Antibody Fv design against a Pseudonaja textilis cystatin

The target was the cystatin domain of a protein from the snake Pseudonaja textilis, and the binder was an antibody Fv. All structures and outcomes were computed, and none was measured.

Target sequence: GGLSPRSVTDPDVQKAAEFAVQEYNSLSTNAYYYKQLRIVEAQSQVVAGAKYYLTMELMKTKCAKATGKPKVYKEIQNCELPPKAQQEKLTCHFQVWSRPW

Starting Fv: VH: QVQLVQSGAEVKKPGSSVKVSCKASGGTLSGHAVSWVRQAPGQGLEWMGGIVPIDGTTNYAQKFQGRVTITADESTSTAYMELSSLRSEDTAVYYCARDTGARYSLTNALAVWGQGTLVTVSS VL: AIRMTQSPSSVSASVGDRVTITCRASQGSFFGVAWYQQKPGRAPKLLISTGSRLESGVPSRFSGGGSGRGFTLTISSLQLEDFATYYCQQEYLITLTFGQGTKVEIK

Here is the predicted structure of the unmutated complex.
Amino acid sequence: GGLSPRSVTDPDVQKAAEFAVQEYNSLSTNAYYYKQLRIVEAQSQVVAGAKYYLTMELMKTKCAKATGKPKVYKEIQNCELPPKAQQEKLTCHFQVWSRPW
Amino acid sequence: QVQLVQSGAEVKKPGSSVKVSCKASGGTLSGHAVSWVRQAPGQGLEWMGGIVPIDGTTNYAQKFQGRVTITADESTSTAYMELSSLRSEDTAVYYCARDTGARYSLTNALAVWGQGTLVTVSS
Amino acid sequence: AIRMTQSPSSVSASVGDRVTITCRASQGSFFGVAWYQQKPGRAPKLLISTGSRLESGVPSRFSGGGSGRGFTLTISSLQLEDFATYYCQQEYLITLTFGQGTKVEIK
């Protein structure tokens, strides 16, 4: 099937976005965590489960990826942003396949 | 460790059909996406389609739409691919492959592959 | 439909060489591609599942990189067992597309 618009406030959309932010930070070689600013657009596709297509704005934070335990979504979202002159916004496009079983 | 075991090689005449099986041993297909990928002699990999056996959802590459049928039997952990109206260009090794079945994933990558089934189409 | 174009089509290299294979998508990627290794007569083997994530048991000399439309697979110090054909793969709208392959040969 085709893509259908989804509310960015939908709990399932929010969970897909959470996963995307965690995966982005896990895969990125940047020395700092990037946190979610907002979900710009969300769409879904009916498959086994759901596949979400998310356009999201992320922002570099002051939290370094130092040695130690990796941060989870809630911890990443609590990271402070740098001063406005140093802020670097990133627009990312994710697709997240959610299979809840 | 899971293994995907495919049915044996086949020799077919043009215009006929072939059905290749793919059985999971030491694991299951339930909760995974299963793809069929073929490779003609000396050529690259070509995705044909896939199925998610838990609800029967299928998707086919446009090139094969109308000629390929992919099915699964959850009770036997076996997937099938049937290709009809065979021609000599369909001579290839046909692979089944399974993804990880992760609850959340960004990419549908094929983690476990069957050994391949050679299908030769000649008159 | 998305086209995946690999370059080079083949490369001749010696043990110990650094080899880089590139893969370009005709449309934007949703955060990476998968990479596979295939030896003659064998099924493909998944090396990297999402852009840069190595699969279990894959040597650390393999690395993935890139984003958007351009992706790379790098072998930092080629070993004898690395002579094979390599494929990239993208997934979009539950459709999988493979690159045409890159053959890495002994010089």

The site spanned a helix (F19, E23, Y24, L27), a sheet (Q45, K51, Y53, H93 to S98) and nearby loops (L3, V47, A48, R99 to W101). Numbering is sequential along each chain, not by an antibody scheme. Binder residues are prefixed VH or VL, and all others belong to the target. Each round mutated the parent, meaning the best design up to that point.

Round 1. VH D55->F replaced a CDR-H2 aspartate that lay against A48. The mutation was predicted to reduce binding, and the parent was kept. The phenylalanine retained A48 and also reached W101, so the contacts did not explain the decline. A large hydrophobic ring may have been poorly suited to this loop position.

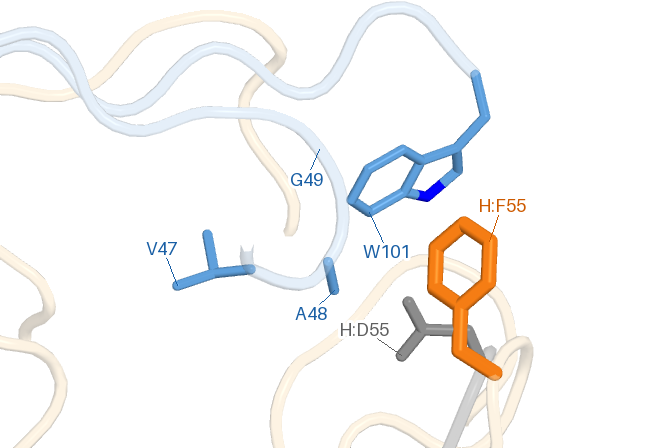
VH D55->F with target V47, A48, G49 and W101; in all close-ups the old side chain is gray, the new one orange and target residues blue. In every panel, a dashed line is a polar contact in that particular model; the text counts only contacts that most of the models share.

Round 2. VH A33->E changed a CDR-H1 alanine that rested on W97. All told, the variant was expected to bind more weakly, and it was dropped. The glutamate still touched W97 and formed a salt bridge with K51, but VL E91 lost its own bridge to that lysine, and several CDR-H2 contacts shifted. The new charge probably displaced an existing interaction instead of adding one.

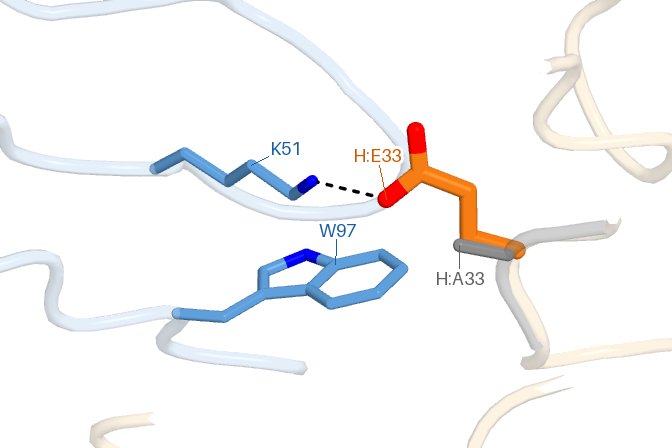
VH A33->E with target K51 and W97, the old binder overlaid on the new pose.

Round 3. VH D99->W removed a CDR-H3 aspartate that formed a salt bridge with R99. The modelled interaction lost a great deal of strength, and the parent stood. The variant could not be placed reliably on the target. Lost charge pairing, the bulk of tryptophan or both could have been responsible.

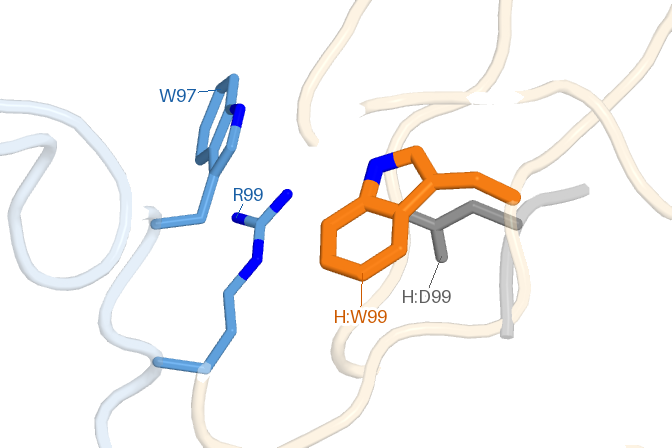
VH D99->W with target W97 and R99.

Round 4. VH G31->T added a side chain to a CDR-H1 glycine that only grazed R99 and W101. This did essentially nothing to predicted binding and was not retained. The threonine packed against W101, but this peripheral contact apparently offered no net benefit.

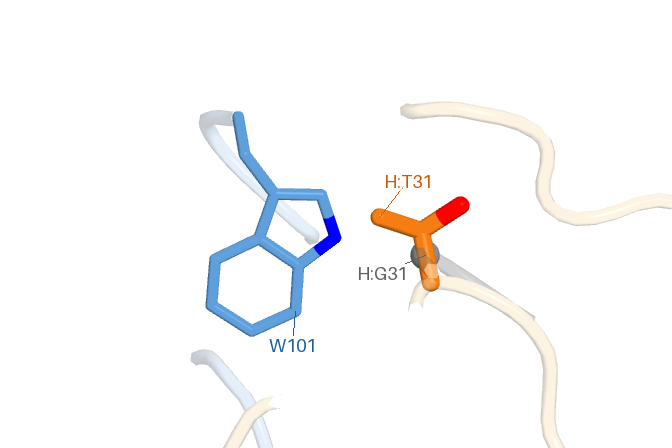
VH G31->T with target W101.

Round 5. VL E91->T replaced a CDR-L3 glutamate that paired with K51 and hydrogen-bonded through the backbone to Q95. The variant was computed to bind more weakly and was discarded. The threonine made no stable contact with the target, presumably because a short, neutral side chain could not stand in for the carboxylate.

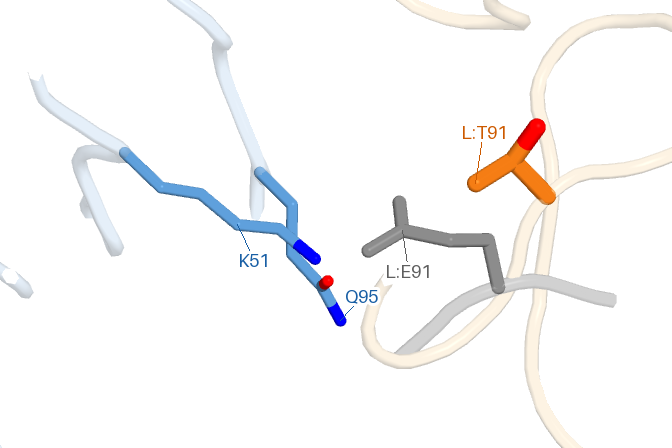
VL E91->T with target K51 and Q95.

Round 6. VL E91->D shortened the same glutamate, the partner of K51 and Q95, by one methylene. The predicted interaction gained strength, and the variant became the parent. Both bonds survived, while VL S29 gained contact with H93 and VL T50 lost contact with L27. The shorter acid may have held the same salt bridge with less flexibility to give up.

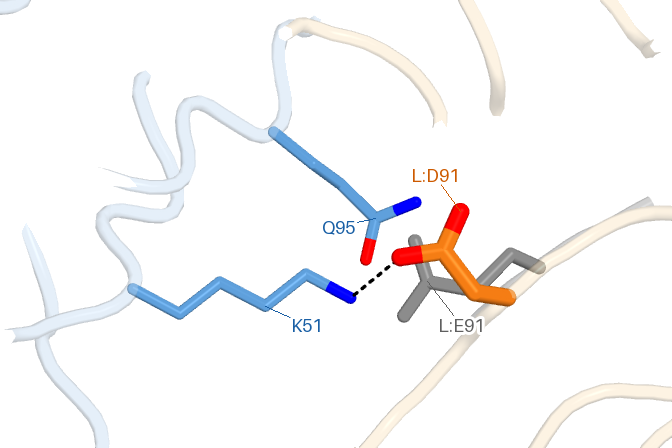
VL E91->D with target K51 and Q95.

Round 7. VL R53->N changed a CDR-L2 arginine that formed a salt bridge with E23 and packed against L27. Predicted binding was reduced, so the arginine stayed. Asparagine kept L27 but not the bridge, and VL Y92 and VL L93 lost interactions with Y53. The charge pair probably helped to seat VL as a whole.

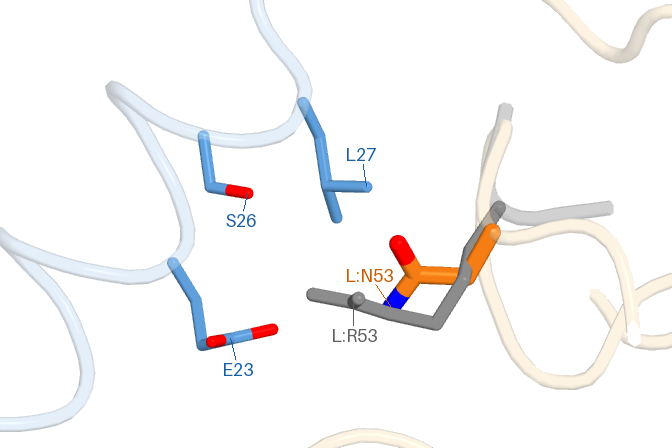
VL R53->N with target E23, S26 and L27.

Round 8. VL D91->Y put an aromatic ring in place of the aspartate bonded to K51 and Q95. Overall, the variant was expected to bind far more weakly, and it was rejected. Tyrosine merely lay against K51, and other VL contacts with H93, L27 and Y53 disappeared. Together with threonine, this suggested that the position needed an acid, with excess bulk adding to the penalty.

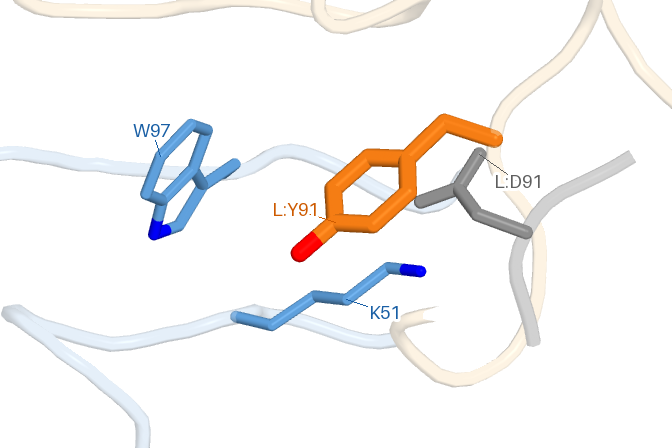
VL D91->Y with target K51 and W97.

Round 9. VL I94->F enlarged a CDR-L3 isoleucine that touched Q45 and V47. The modelled interaction gained strength, and the mutation was carried forward. Phenylalanine packed against V47 and W97, and VH G31 acquired a backbone hydrogen bond to R99. The ring likely filled the space between these two hydrophobic residues better than isoleucine had.

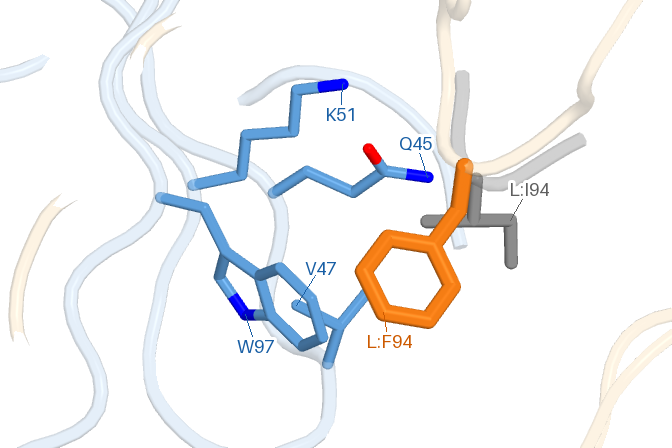
VL I94->F with target Q45, V47, K51 and W97.

Round 10. VH Y104->W changed a CDR-H3 tyrosine that packed against F19, V96 and S98. Predicted binding was essentially unaffected, and the parent was kept. Tryptophan held those contacts and extended to K15 and A16. VH L106 gained V96, while VL F30 lost Q95. Either aromatic residue appeared to cover this patch adequately.

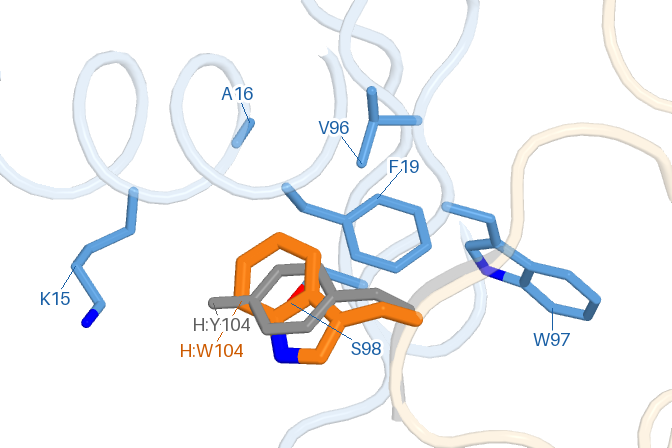
VH Y104->W with target K15, A16, F19, V96, W97 and S98.

Round 11. VL G51->V replaced a CDR-L2 glycine that had no consistent target contact. The variant was predicted to bind more strongly and became the parent. The valine only brushed L27, but VL F30 gained packing against Y53, H93 and F94, while VL S29 lost its packing on H93. The benefit was probably indirect, perhaps through support of the neighbouring CDR-L1 loop.

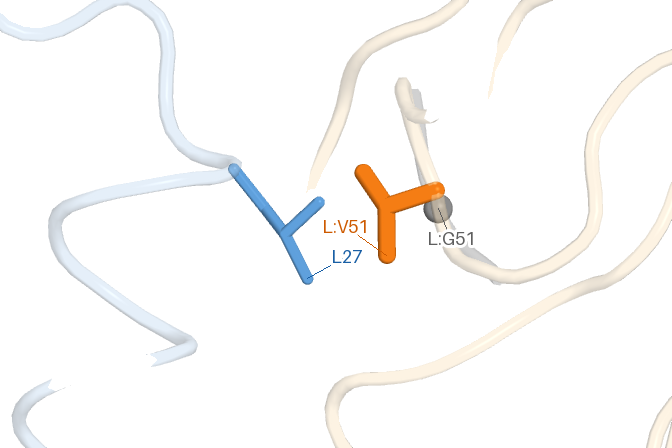
VL G51->V with target L27.

Round 12. VH A102->G removed the methyl group of a CDR-H3 alanine whose backbone hydrogen-bonded to R99. The computed interaction lost strength, and the alanine was retained. That bond persisted and VH G101 added another to R99, so the contacts did not account for the result. Consecutive glycines may have made the loop too flexible.

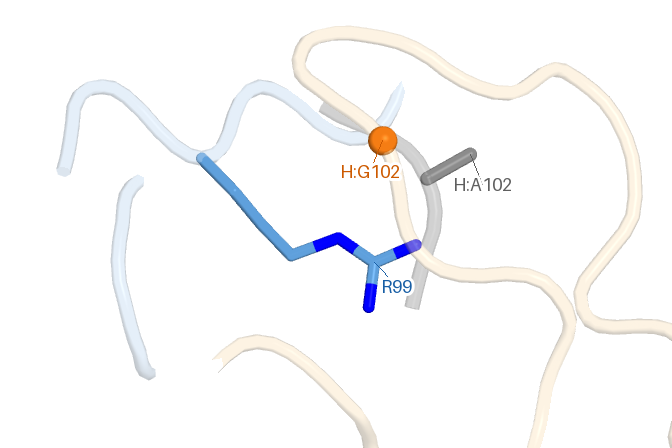
VH A102->G with target R99.

Round 13. VH R103->Q neutralised a CDR-H3 arginine that shared a backbone-to-backbone hydrogen bond with R99. The mutation made essentially no difference to predicted binding and was not adopted. Glutamine preserved the bond, which suggested that the positive charge was dispensable.

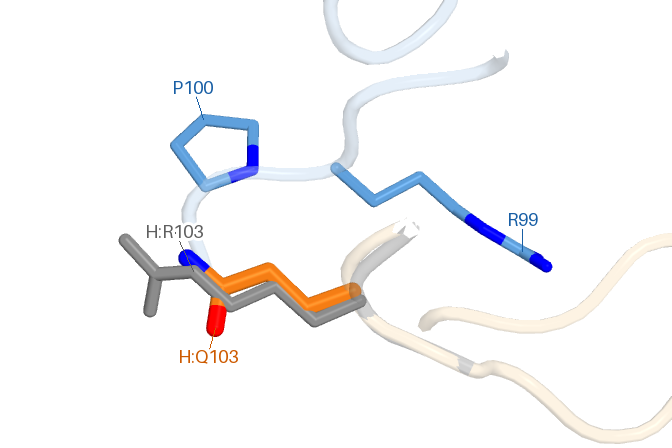
VH R103->Q with target R99 and P100.

Round 14. VH R103->D reversed the charge of the same arginine, whose backbone paired with R99. The variant was expected to bind more weakly and was set aside. The backbone bond again remained, leaving no evident cause among the contacts. Because glutamine was tolerated, aspartate's negative charge or its different backbone preferences were likelier explanations than the loss of arginine.

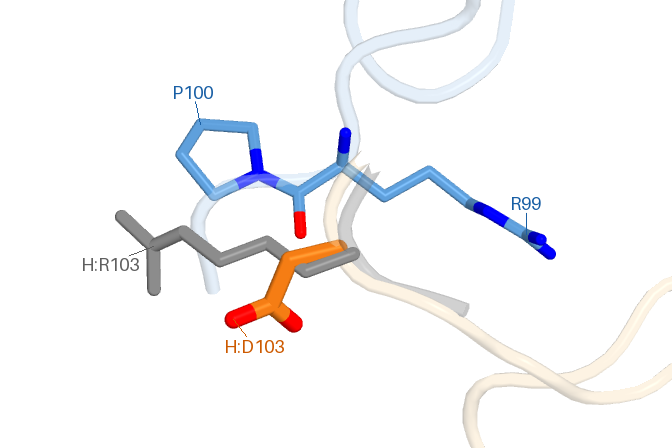
VH R103->D with target R99 and P100.

Round 15. VH D99->L substituted a nonpolar residue of similar size for the aspartate paired with R99. The predicted interaction became much weaker, and the parent stood. Leucine made only marginal contact with W97, and VH G31 lost its bond to R99. New contacts from VH T100 to R99 and from VH N108 to W97 did not compensate. The large penalty for both leucine and tryptophan pointed to the missing carboxylate more than to size.

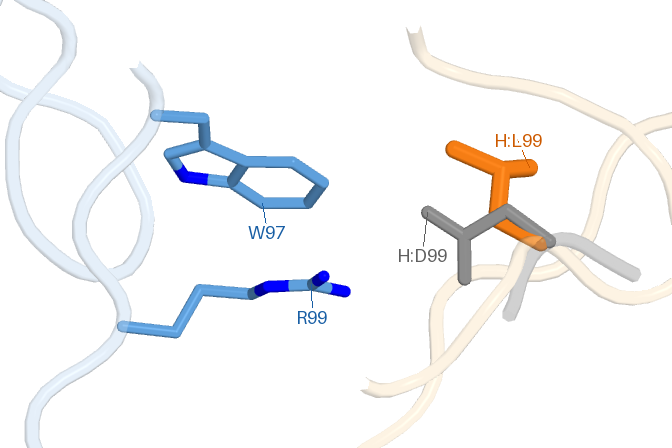
VH D99->L with target W97 and R99.

Round 16. VH V52->T introduced a hydroxyl at a CDR-H2 valine that packed against A48 and W97. Modelled binding was essentially unchanged, and the valine stayed. Threonine made the same contacts, probably because the two side chains share a branched shape.

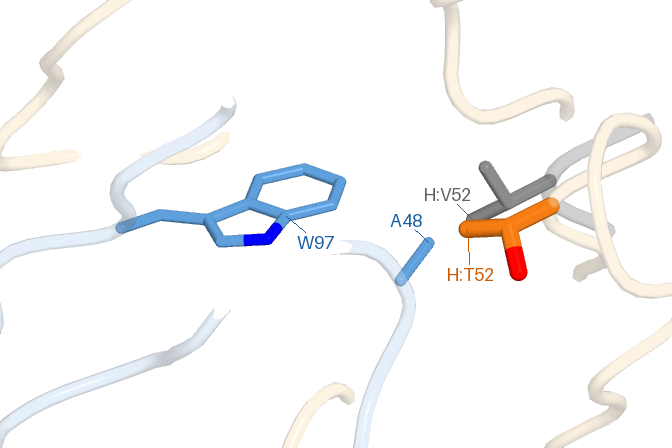
VH V52->T with target A48 and W97.

Round 17. VL L93->G removed a CDR-L3 side chain that packed against L3 and Y53, at a position whose backbone also hydrogen-bonded to Y53. The variant was computed to bind more weakly and was dropped. Glycine lost all of these interactions and made a backbone bond to Q95 instead, which apparently could not make up for the hydrophobic packing.

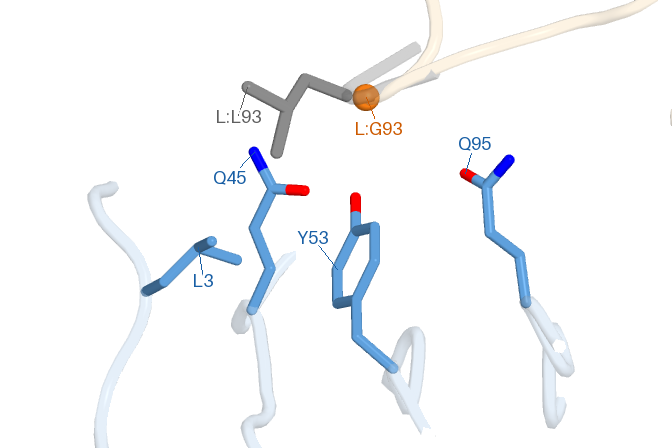
VL L93->G with target L3, Q45, Y53 and Q95.

Round 18. VL F94->W enlarged the phenylalanine, which in this parent touched Q45, V47, K51 and W97. The predicted interaction lost strength, and the parent was kept. Tryptophan retained only W97. VH N108 gained contact with W97, but VH G31 lost its bond to R99. The space seemed to fit a single ring better than either isoleucine or the larger indole.

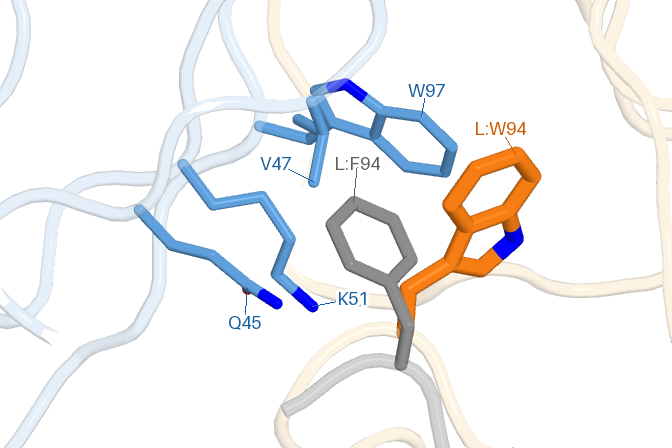
VL F94->W with target Q45, V47, K51 and W97.

The best design was the round 11 variant, which combined VL E91->D, VL I94->F and VL G51->V. It was predicted to bind far better than the starting Fv, with a confidently modelled interface.

Final Fv: VH: QVQLVQSGAEVKKPGSSVKVSCKASGGTLSGHAVSWVRQAPGQGLEWMGGIVPIDGTTNYAQKFQGRVTITADESTSTAYMELSSLRSEDTAVYYCARDTGARYSLTNALAVWGQGTLVTVSS VL: AIRMTQSPSSVSASVGDRVTITCRASQGSFFGVAWYQQKPGRAPKLLISTVSRLESGVPSRFSGGGSGRGFTLTISSLQLEDFATYYCQQDYLFTLTFGQGTKVEIK

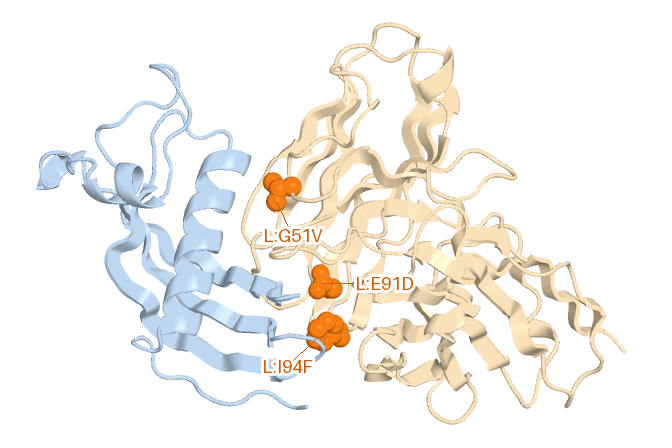
The final complex, with the target pale blue, the binder pale orange and side chains that differ from the start as orange spheres.

The predictions favoured a binder that met three charged target residues with opposite charges: aspartate at VH 99 for R99, an acid at VL 91 for K51 (aspartate over glutamate), and arginine at VL 53 for E23. Around these, they favoured fitted hydrophobic side chains: phenylalanine at VL 94 against V47 and W97, leucine at VL 93 against L3 and Y53, and tyrosine or tryptophan at VH 104 against F19. Valine was preferred to glycine at VL 51, and alanine to glycine at VH 102. Backbone bonds from CDR-H3 to W97 and R99 and aromatic packing by VL F30 and VL F31 completed the modelled interface, although those two rings were never varied.

Threonine at VH 31 or VH 52 and glutamine at VH 103 were tolerated without predicted gain. The predictions argued against breaking any of the three salt bridges, adding a rival acid for K51 at VH 33, or placing aspartate at VH 103, phenylalanine at VH 55, glycine at VL 93 or tryptophan at VL 94.